Mutating an antibody Fv against a pentapeptide repeat protein

The site on this pentapeptide repeat-containing protein from Streptophytina posed a mixed chemical problem. Aromatic and aliphatic side chains on its helices lay beside loops bearing charges and exposed backbone, so a binder had to cover nonpolar surface while making up for the water it stripped from polar groups.

Target sequence: MSGANFDNADLTEVVMSKAYAVGASFRGADFTNSVLDRVLFNEADLTGASFRNAVLSASTFNDANLTDTIFEDALIGYVDVQKLCRNTTLGEFTRLELGCK

Starting Fv: VH: EVQLVESGGGLVQPGGSLRLSCVASGLTSSSGLYSWVRQAPGKGLEWVSAIDLSTGSTYYSDSVKGRFTISRDSSMNTLYLQMDSLRVEDTAVYFCARQIVRRYIGFVLFTSILPYWGQGTLVTVSS VL: QSVVTQPPSVSAAPGQKVTISCSGGSFGDPYNTVSWYQQLPGTAPKLLIYDNDQRLSGIPDRFSGSKSGTSATLDITGLQTGDEADYYCGTRGSDGVSVVFGGGTKLTVL

In silico complex, binder last:
Amino acid sequence: MSGANFDNADLTEVVMSKAYAVGASFRGADFTNSVLDRVLFNEADLTGASFRNAVLSASTFNDANLTDTIFEDALIGYVDVQKLCRNTTLGEFTRLELGCK
Amino acid sequence: EVQLVESGGGLVQPGGSLRLSCVASGLTSSSGLYSWVRQAPGKGLEWVSAIDLSTGSTYYSDSVKGRFTISRDSSMNTLYLQMDSLRVEDTAVYFCARQIVRRYIGFVLFTSILPYWGQGTLVTVSS
Amino acid sequence: QSVVTQPPSVSAAPGQKVTISCSGGSFGDPYNTVSWYQQLPGTAPKLLIYDNDQRLSGIPDRFSGSKSGTSATLDITGLQTGDEADYYCGTRGSDGVSVVFGGGTKLTVL
Repeated sequence: MSGANFDNADLTEVVMSKAYAVGASFRGADFTNSVLDRVLFNEADLTGASFRNAVLSASTFNDANLTDTIFEDALIGYVDVQKLCRNTTLGEFTRLELGCK
Repeated sequence: EVQLVESGGGLVQPGGSLRLSCVASGLTSSSGLYSWVRQAPGKGLEWVSAIDLSTGSTYYSDSVKGRFTISRDSSMNTLYLQMDSLRVEDTAVYFCARQIVRRYIGFVLFTSILPYWGQGTLVTVSS
Repeated sequence: QSVVTQPPSVSAAPGQKVTISCSGGSFGDPYNTVSWYQQLPGTAPKLLIYDNDQRLSGIPDRFSGSKSGTSATLDITGLQTGDEADYYCGTRGSDGVSVVFGGGTKLTVL
């Protein structure tokens, strides 16, 4: 799925544990209520994507585009949150939502 | 960028009714918490009401419970505060605000904060 | 529901430091946070500090917050005439959603 295009896809409630999504496009994709533990989203375009209520344990987002990405009620561990907070594409509202230091 | 614009304030008699509106732009309003905060002339801030757009849950201060109703337009960009049985002590500038509440285990800091505010609309309740 | 108390006013000269205090019984719980808001004359409040000591983006580092025991403070160093405003602390209410504000502190820069 590397380089695949899932823009605006309805991915609600999907189970994609350990998926390899490096460099894929998910602009505006809806991952609400999904199980996405140990997913590699590195270099993915997640602009405007929603992870509302998603399980994101041990997933990585290195160099991903997280502009306007929604993380409301996402299940992320404290260490993983602080790793995510290093991403410079996060907006201020998202940083407040996650509790970035 | 987030903007909140209130309208609908004015002069009303005690016992009367008024509906305030708040138009939100810049962020999706399909989820999250929006609130009303008021400030009587020369006084401090008082949190009044909130609605959780994700669950539809509503919250009210004791001072307005049973008299005020918070709601949202089906178009998802406008919030309302219906104010009934108005009293002189309801005279205030009413601000609309975007609210964040955090209570998740894992980093376990309980917070309720208001990062974005409108400019307010004045409600005057007098004879 | 706990009461949150602030002094009604403080003052200091330009270039000086001022400390605004805020106290409340619920602050003793280490999981409860205190936030600070600035309200310039004739304007809406704006969030300065959240989670006790975290500055919002764009807030200068001469504004700093802290919480210890049942007390919280906002420190402002290098005072400027533009800092003259009302300052409010806030914390979450017992219902988990509401905000309980202090009564506000008027800062005068003389």

Residues were numbered sequentially along each chain, without an antibody numbering scheme. All structures and changes in binding came from computation, and none was measured. Each mutant was built on, and compared with, the best design so far, called the reference.

With heavy-chain R102Y, predicted binding dropped. Arg102, in CDR-H3, had hydrogen-bonded to the backbone of target Leu96 and lain against target Glu97 and Gly99. The tyrosine mutant could not be placed reliably, so its contacts were unknown, but a rigid phenol was probably a poor substitute for a long, flexible hydrogen-bond donor.

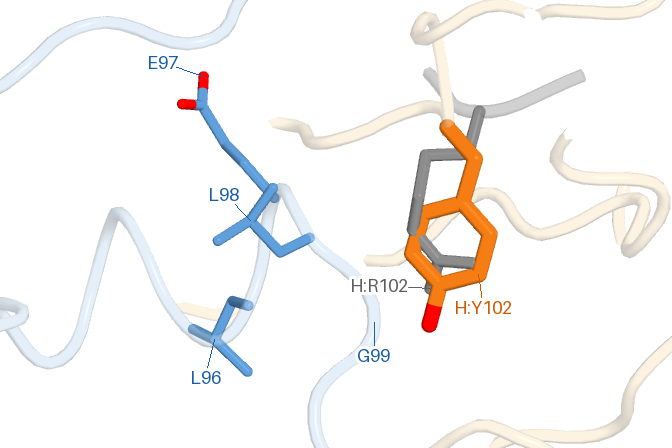
Heavy-chain R102Y, with the old side chain gray, the new one orange, and target Leu96 through Gly99 blue. Dashes in these pictures mark polar contacts in a single prediction; the discussion ignores those that don't recur across predictions.

Light-chain P30G had a strongly favorable computed effect, and this mutant became the reference. Neither residue at this CDR-L1 position held a steady target contact, but the pose shifted. In the heavy chain, Arg98 exchanged target Phe93 for a salt bridge to target Glu97, Arg103 reached target Asp73, Tyr104 met target Tyr78, and Asp52 moved away from the like charge of target Glu72. The benefit was presumably indirect, perhaps because glycine freed a backbone that proline had constrained.

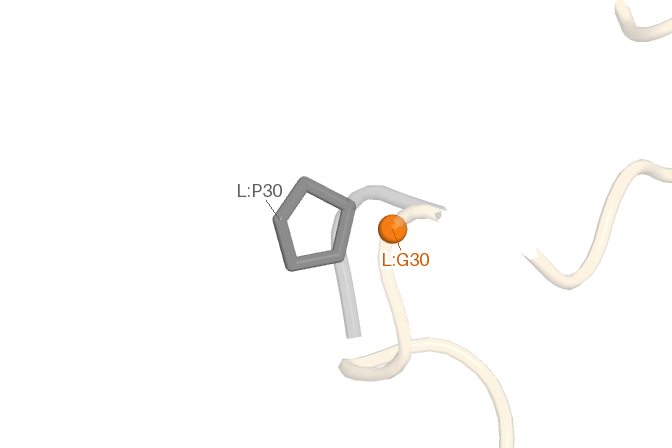
Light-chain P30G, with the old binder laid onto the new pose and no target residue near enough to draw.

Heavy-chain S31N was neutral for predicted binding and was not kept. Ser31, in CDR-H1, had hydrogen-bonded to target Arg52 and Glu72, whereas asparagine bonded to target Asp73, apparently an even trade of polar partners.

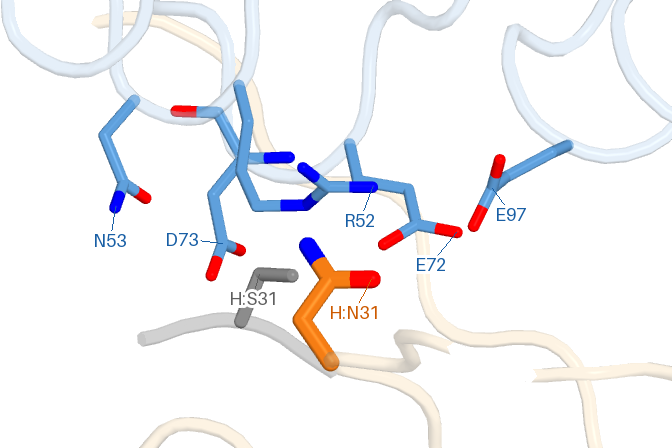
Heavy-chain S31N with target Arg52, Glu72 and Asp73.

The heavy-chain G32E mutant performed far worse than the reference in the model. The backbone of Gly32, also in CDR-H1, had hydrogen-bonded to target Asp73. The mutant gave no trustworthy pose, though adding bulk and negative charge beside target Glu72 and Asp73 was a plausible cause.

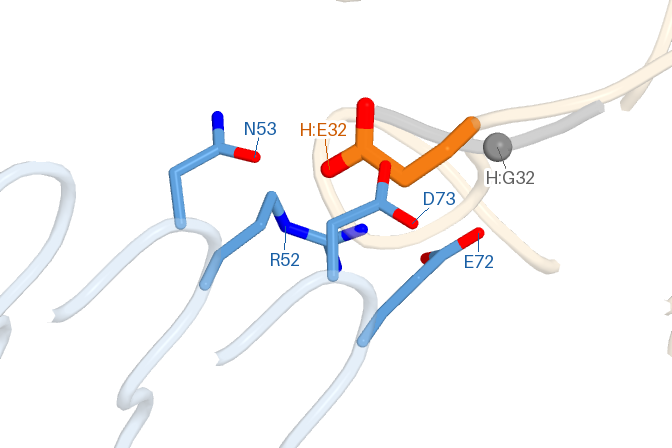
Heavy-chain G32E laid onto the earlier pose, with target Arg52, Glu72 and Asp73.

Heavy-chain R103P was predicted to be highly detrimental. Arg103, in CDR-H3, had rested against target Asp73 and formed a salt bridge with it, while proline made no lasting contact. Proline also removes a backbone NH and may have distorted the loop, and contacts gained elsewhere did not compensate.

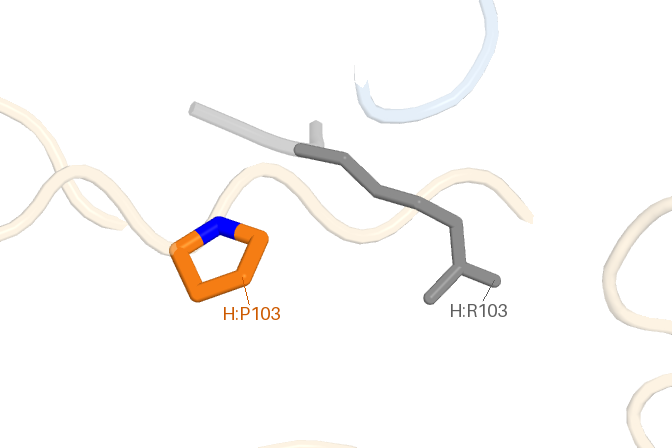
Heavy-chain R103P, with the old binder laid onto the new pose and no target residue within drawing range.

Modelled binding fell sharply with light-chain D51Y. Asp51, in CDR-L2, had only grazed target Lys101, whereas tyrosine hydrogen-bonded to the backbone of target Leu96 and lay against target Gly99. These added contacts did not explain the loss.

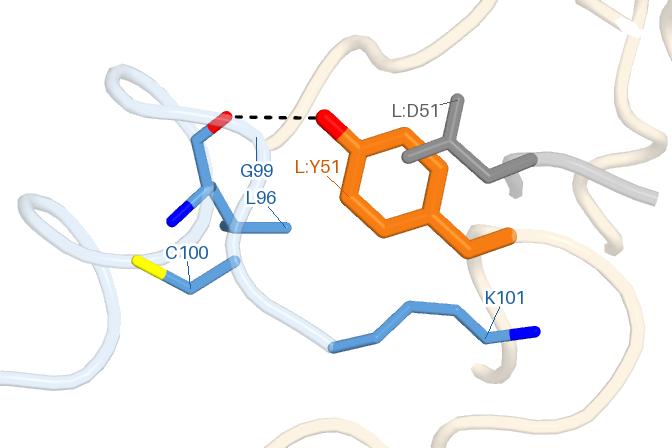
Light-chain D51Y with target Leu96, Gly99 and Lys101.

The computed effect of heavy-chain R103W was unfavorable. Tryptophan reached target Leu75 but gave up the salt bridge to target Asp73, and heavy-chain Arg98 lost its own to target Glu97. A new bridge from light-chain Asp53 to target Lys101 was apparently too little in return.

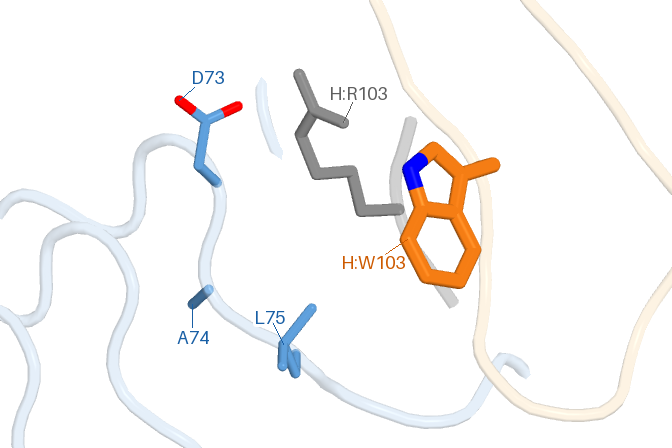
Heavy-chain R103W with target Asp73, Ala74 and Leu75.

Heavy-chain R103F was also unfavorable for predicted binding. Phenylalanine likewise settled against target Leu75, and the same salt bridges disappeared. Every replacement for heavy-chain Arg103 had lost target Asp73, suggesting that charge pairing was worth more here than nonpolar contact.

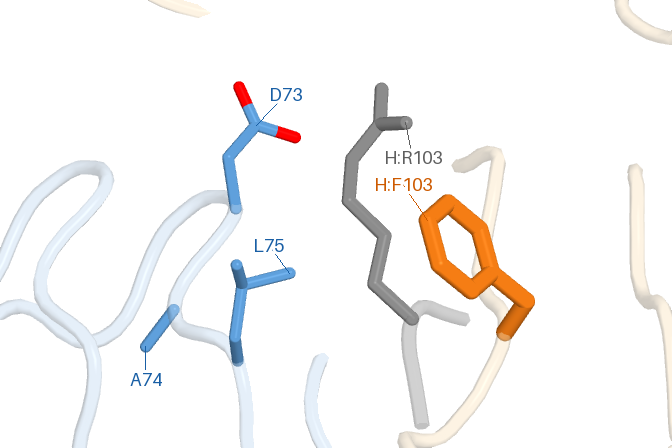
Heavy-chain R103F with target Asp73, Ala74 and Leu75.

The heavy-chain D52K mutant was predicted to outperform the reference, and replaced it. Asp52, in CDR-H2, had sat near the like charge of target Asp73; lysine formed a salt bridge with that residue and lay along target Glu72. The pose shifted, bringing heavy-chain Ser54 to target Arg52 and Glu72, while heavy-chain Arg98 lost its bridges to target Glu72 and Glu97. Turning repulsion into attraction probably outweighed those losses.

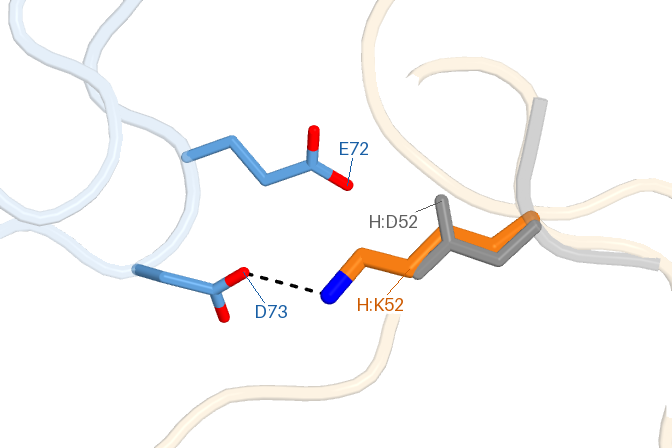
Heavy-chain D52K with target Glu72 and Asp73, the old binder laid onto the new pose.

Heavy-chain L109M was expected to benefit binding and was carried forward. Both side chains at this CDR-H3 position leaned on target Tyr78, so the contacts offered no clear explanation. The flexible, polarizable thioether of methionine may simply have fitted the ring better.

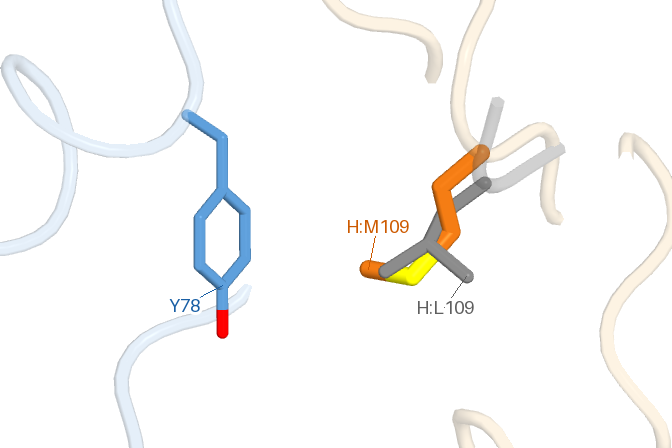
Heavy-chain L109M with target Tyr78.

With heavy-chain R102W, predicted binding dropped steeply. In this reference, arginine hydrogen-bonded to the backbone of target Leu96 and Glu97 and rested against target Leu98 and Gly99. Tryptophan only brushed this stretch and made neither bond. Carbonyls exposed at the end of a helix suit a positively charged donor, which could explain why both aromatic replacements fared poorly.

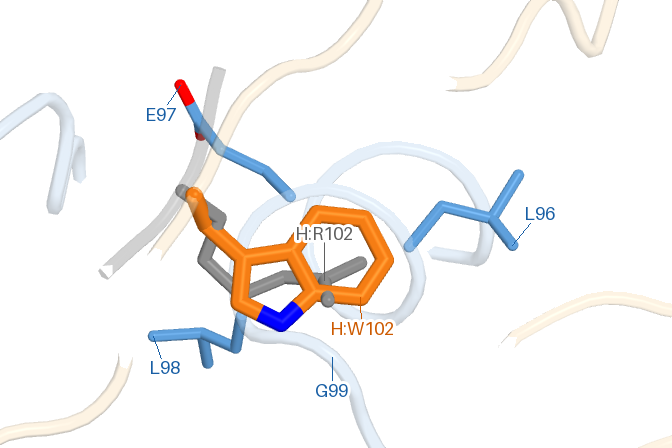
Heavy-chain R102W with target Leu96 through Gly99.

Heavy-chain T28S with light-chain D51N had essentially no computed effect, and neither was kept. Thr28, in CDR-H1, lost a marginal contact with target Asp68 on becoming serine, and the new light-chain Asn51 only skimmed target Tyr78 and Gly99. Heavy-chain Arg102 switched its hydrogen bonds to the backbone of target Phe71 and Ala74. The tolerance of asparagine hinted that the earlier tyrosine had suffered from its bulk more than from the loss of charge.

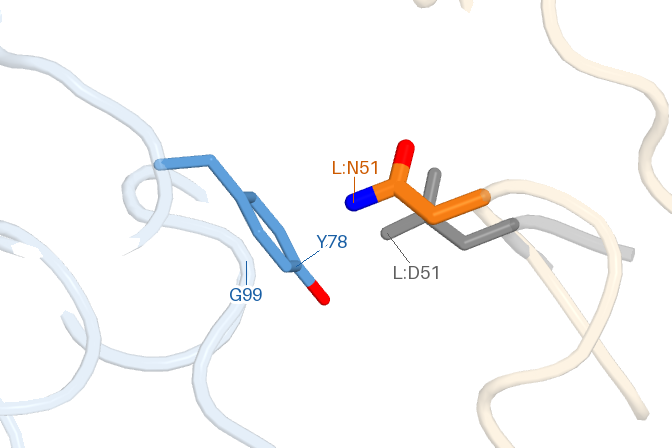
Light-chain D51N with target Tyr78 and Gly99.

Heavy-chain S31D was neutral for modelled binding, leaving the reference unchanged. Serine by now made only glancing contacts. Aspartate formed a salt bridge with target Arg52 and met target Ile70, but also pressed close to target Glu72, so attraction and repulsion may have cancelled.

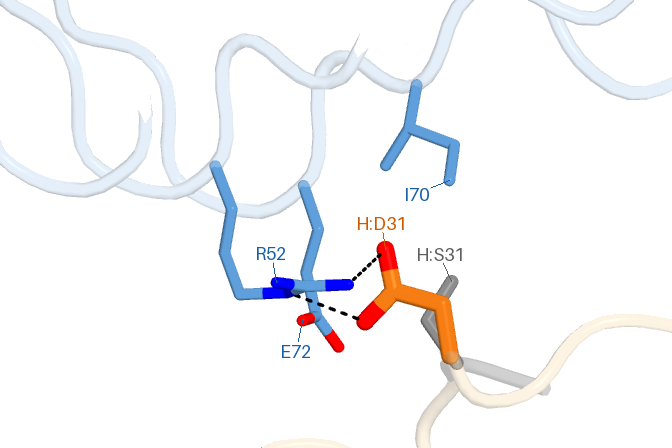
Heavy-chain S31D with target Arg52, Ile70 and Glu72.

The mutant combining heavy-chain R98S and I105T, both in CDR-H3, was predicted to be on par with the reference and was set aside. Ser98 nearly lost the contact that arginine had made with target Phe93. Thr105 preserved isoleucine's contacts with target Leu75 and Ile76, including the backbone-to-backbone hydrogen bond to Ile76, and added a bond to the backbone of target Gly77. A loss and a gain may have balanced, or both may have been small.

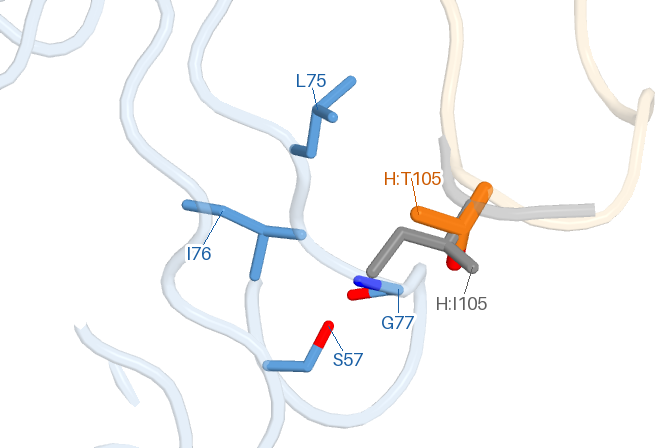
Heavy-chain I105T with target Leu75, Ile76 and Gly77.

Heavy-chain V108P and Y116F, both in CDR-H3, were together predicted to be beneficial and entered the reference. Neither Val108 nor Pro108 steadily touched the target, and Phe116 lay against target Phe93 as tyrosine had. Light-chain Ser57 gained a hydrogen bond to target Glu92. Proline may have stiffened the loop, or losing the hydroxyl may have eased burial, but neither mutation was tested alone.

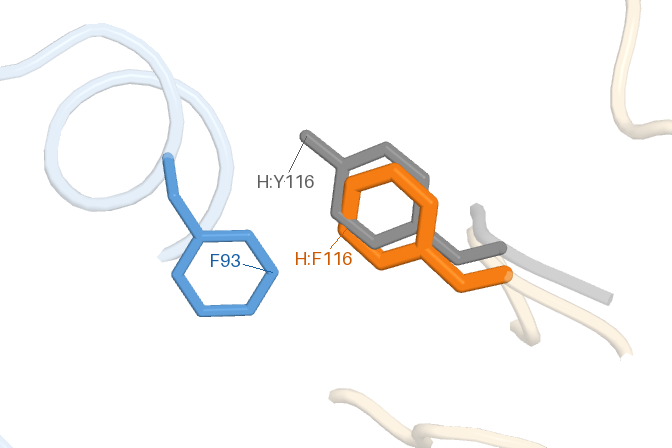
Heavy-chain Y116F with target Phe93.

Computed binding declined with heavy-chain Y104M. Tyr104, in CDR-H3, had nestled among target Gly77, Tyr78 and Val81 and hydrogen-bonded to the backbone of target Leu98. Methionine kept only Tyr78, and heavy-chain Ile105 lost its backbone bond to target Ile76. The tyrosine probably both bridged these parts of the site and steadied its own loop.

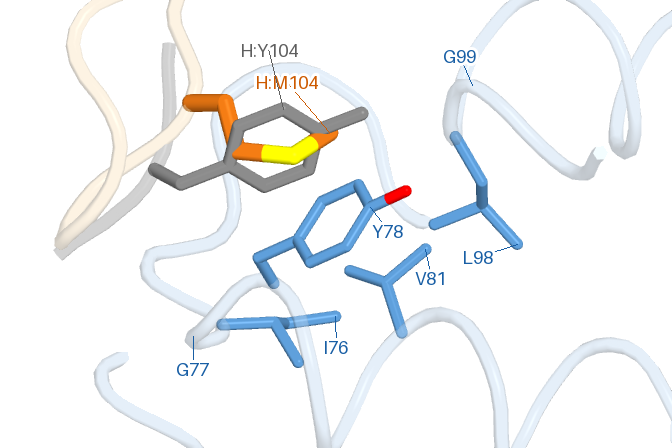
Heavy-chain Y104M with target Gly77, Tyr78, Val81 and Leu98.

Heavy-chain I113F with light-chain D53Q made no appreciable difference to predicted binding, and the pair was not kept. Phe113, in CDR-H3, engaged target Leu96 more fully than isoleucine had, while Gln53, in CDR-L2, just reached target Lys101. Heavy-chain Arg98 regained its bridge to target Glu97, but heavy-chain Met109 left target Tyr78, possibly offsetting the gains.

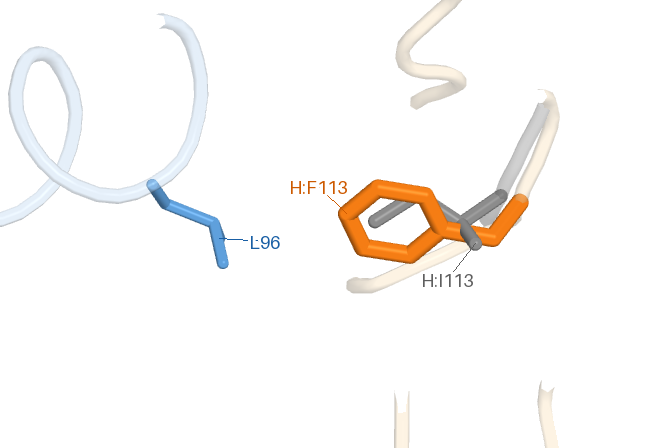
Heavy-chain I113F with target Leu96.

Heavy-chain R102I with I105L was strongly unfavorable for modelled binding. Ile102 touched target Glu97 and Gly99 but could not supply arginine's hydrogen bonds, whereas Leu105 retained the contacts with target Leu75 and Ile76. The earlier single mutants made the loss of Arg102 the likelier cause, although this pair did not separate the effects.

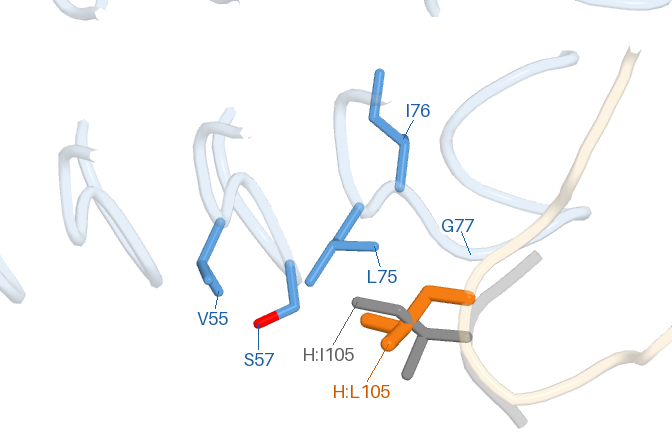
Heavy-chain I105L with target Leu75, Ile76 and Gly77.

The best design overall carried light-chain P30G and heavy-chain D52K, V108P, L109M and Y116F. It was predicted to bind far better than the starting Fv, with a confidently modelled interface.

Final Fv: VH: EVQLVESGGGLVQPGGSLRLSCVASGLTSSSGLYSWVRQAPGKGLEWVSAIKLSTGSTYYSDSVKGRFTISRDSSMNTLYLQMDSLRVEDTAVYFCARQIVRRYIGFPMFTSILPFWGQGTLVTVSS VL: QSVVTQPPSVSAAPGQKVTISCSGGSFGDGYNTVSWYQQLPGTAPKLLIYDNDQRLSGIPDRFSGSKSGTSATLDITGLQTGDEADYYCGTRGSDGVSVVFGGGTKLTVL

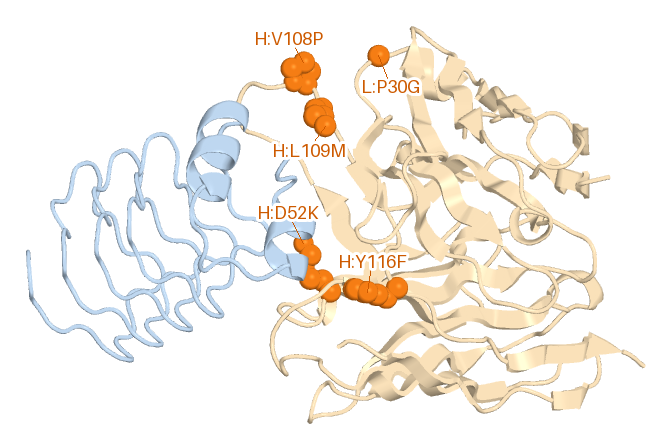
The final complex, with the target pale blue, the binder pale orange, and side chains that differ from the start as orange spheres.

The predictions favored an interface carried mainly by CDR-H3. In the heavy chain, that meant arginine at 102 to bond with the backbone of target Leu96 and Glu97, tyrosine at 104 to span target Tyr78, Val81 and Leu98, and a residue at 105 that preserved backbone pairing with target Ile76. Nonpolar side chains covered the helices: heavy-chain Phe107 and Met109 met target Tyr78, while heavy-chain Ile100, Pro115 and Phe116, with light-chain Tyr50 and Leu56, covered the patch at target Phe93 and Leu96.

Near target Glu72 and Asp73, the predictions favored positive charge, with lysine at heavy-chain 52 and arginine at 103, although the latter was tested only before the lysine arrived and was not among the final contacts. Away from the interface, they preferred glycine to proline at light-chain 30. They argued against glutamate at heavy-chain 32, tyrosine at light-chain 51, and any exchange of the arginines at heavy-chain 102 and 103 for aromatic or aliphatic residues.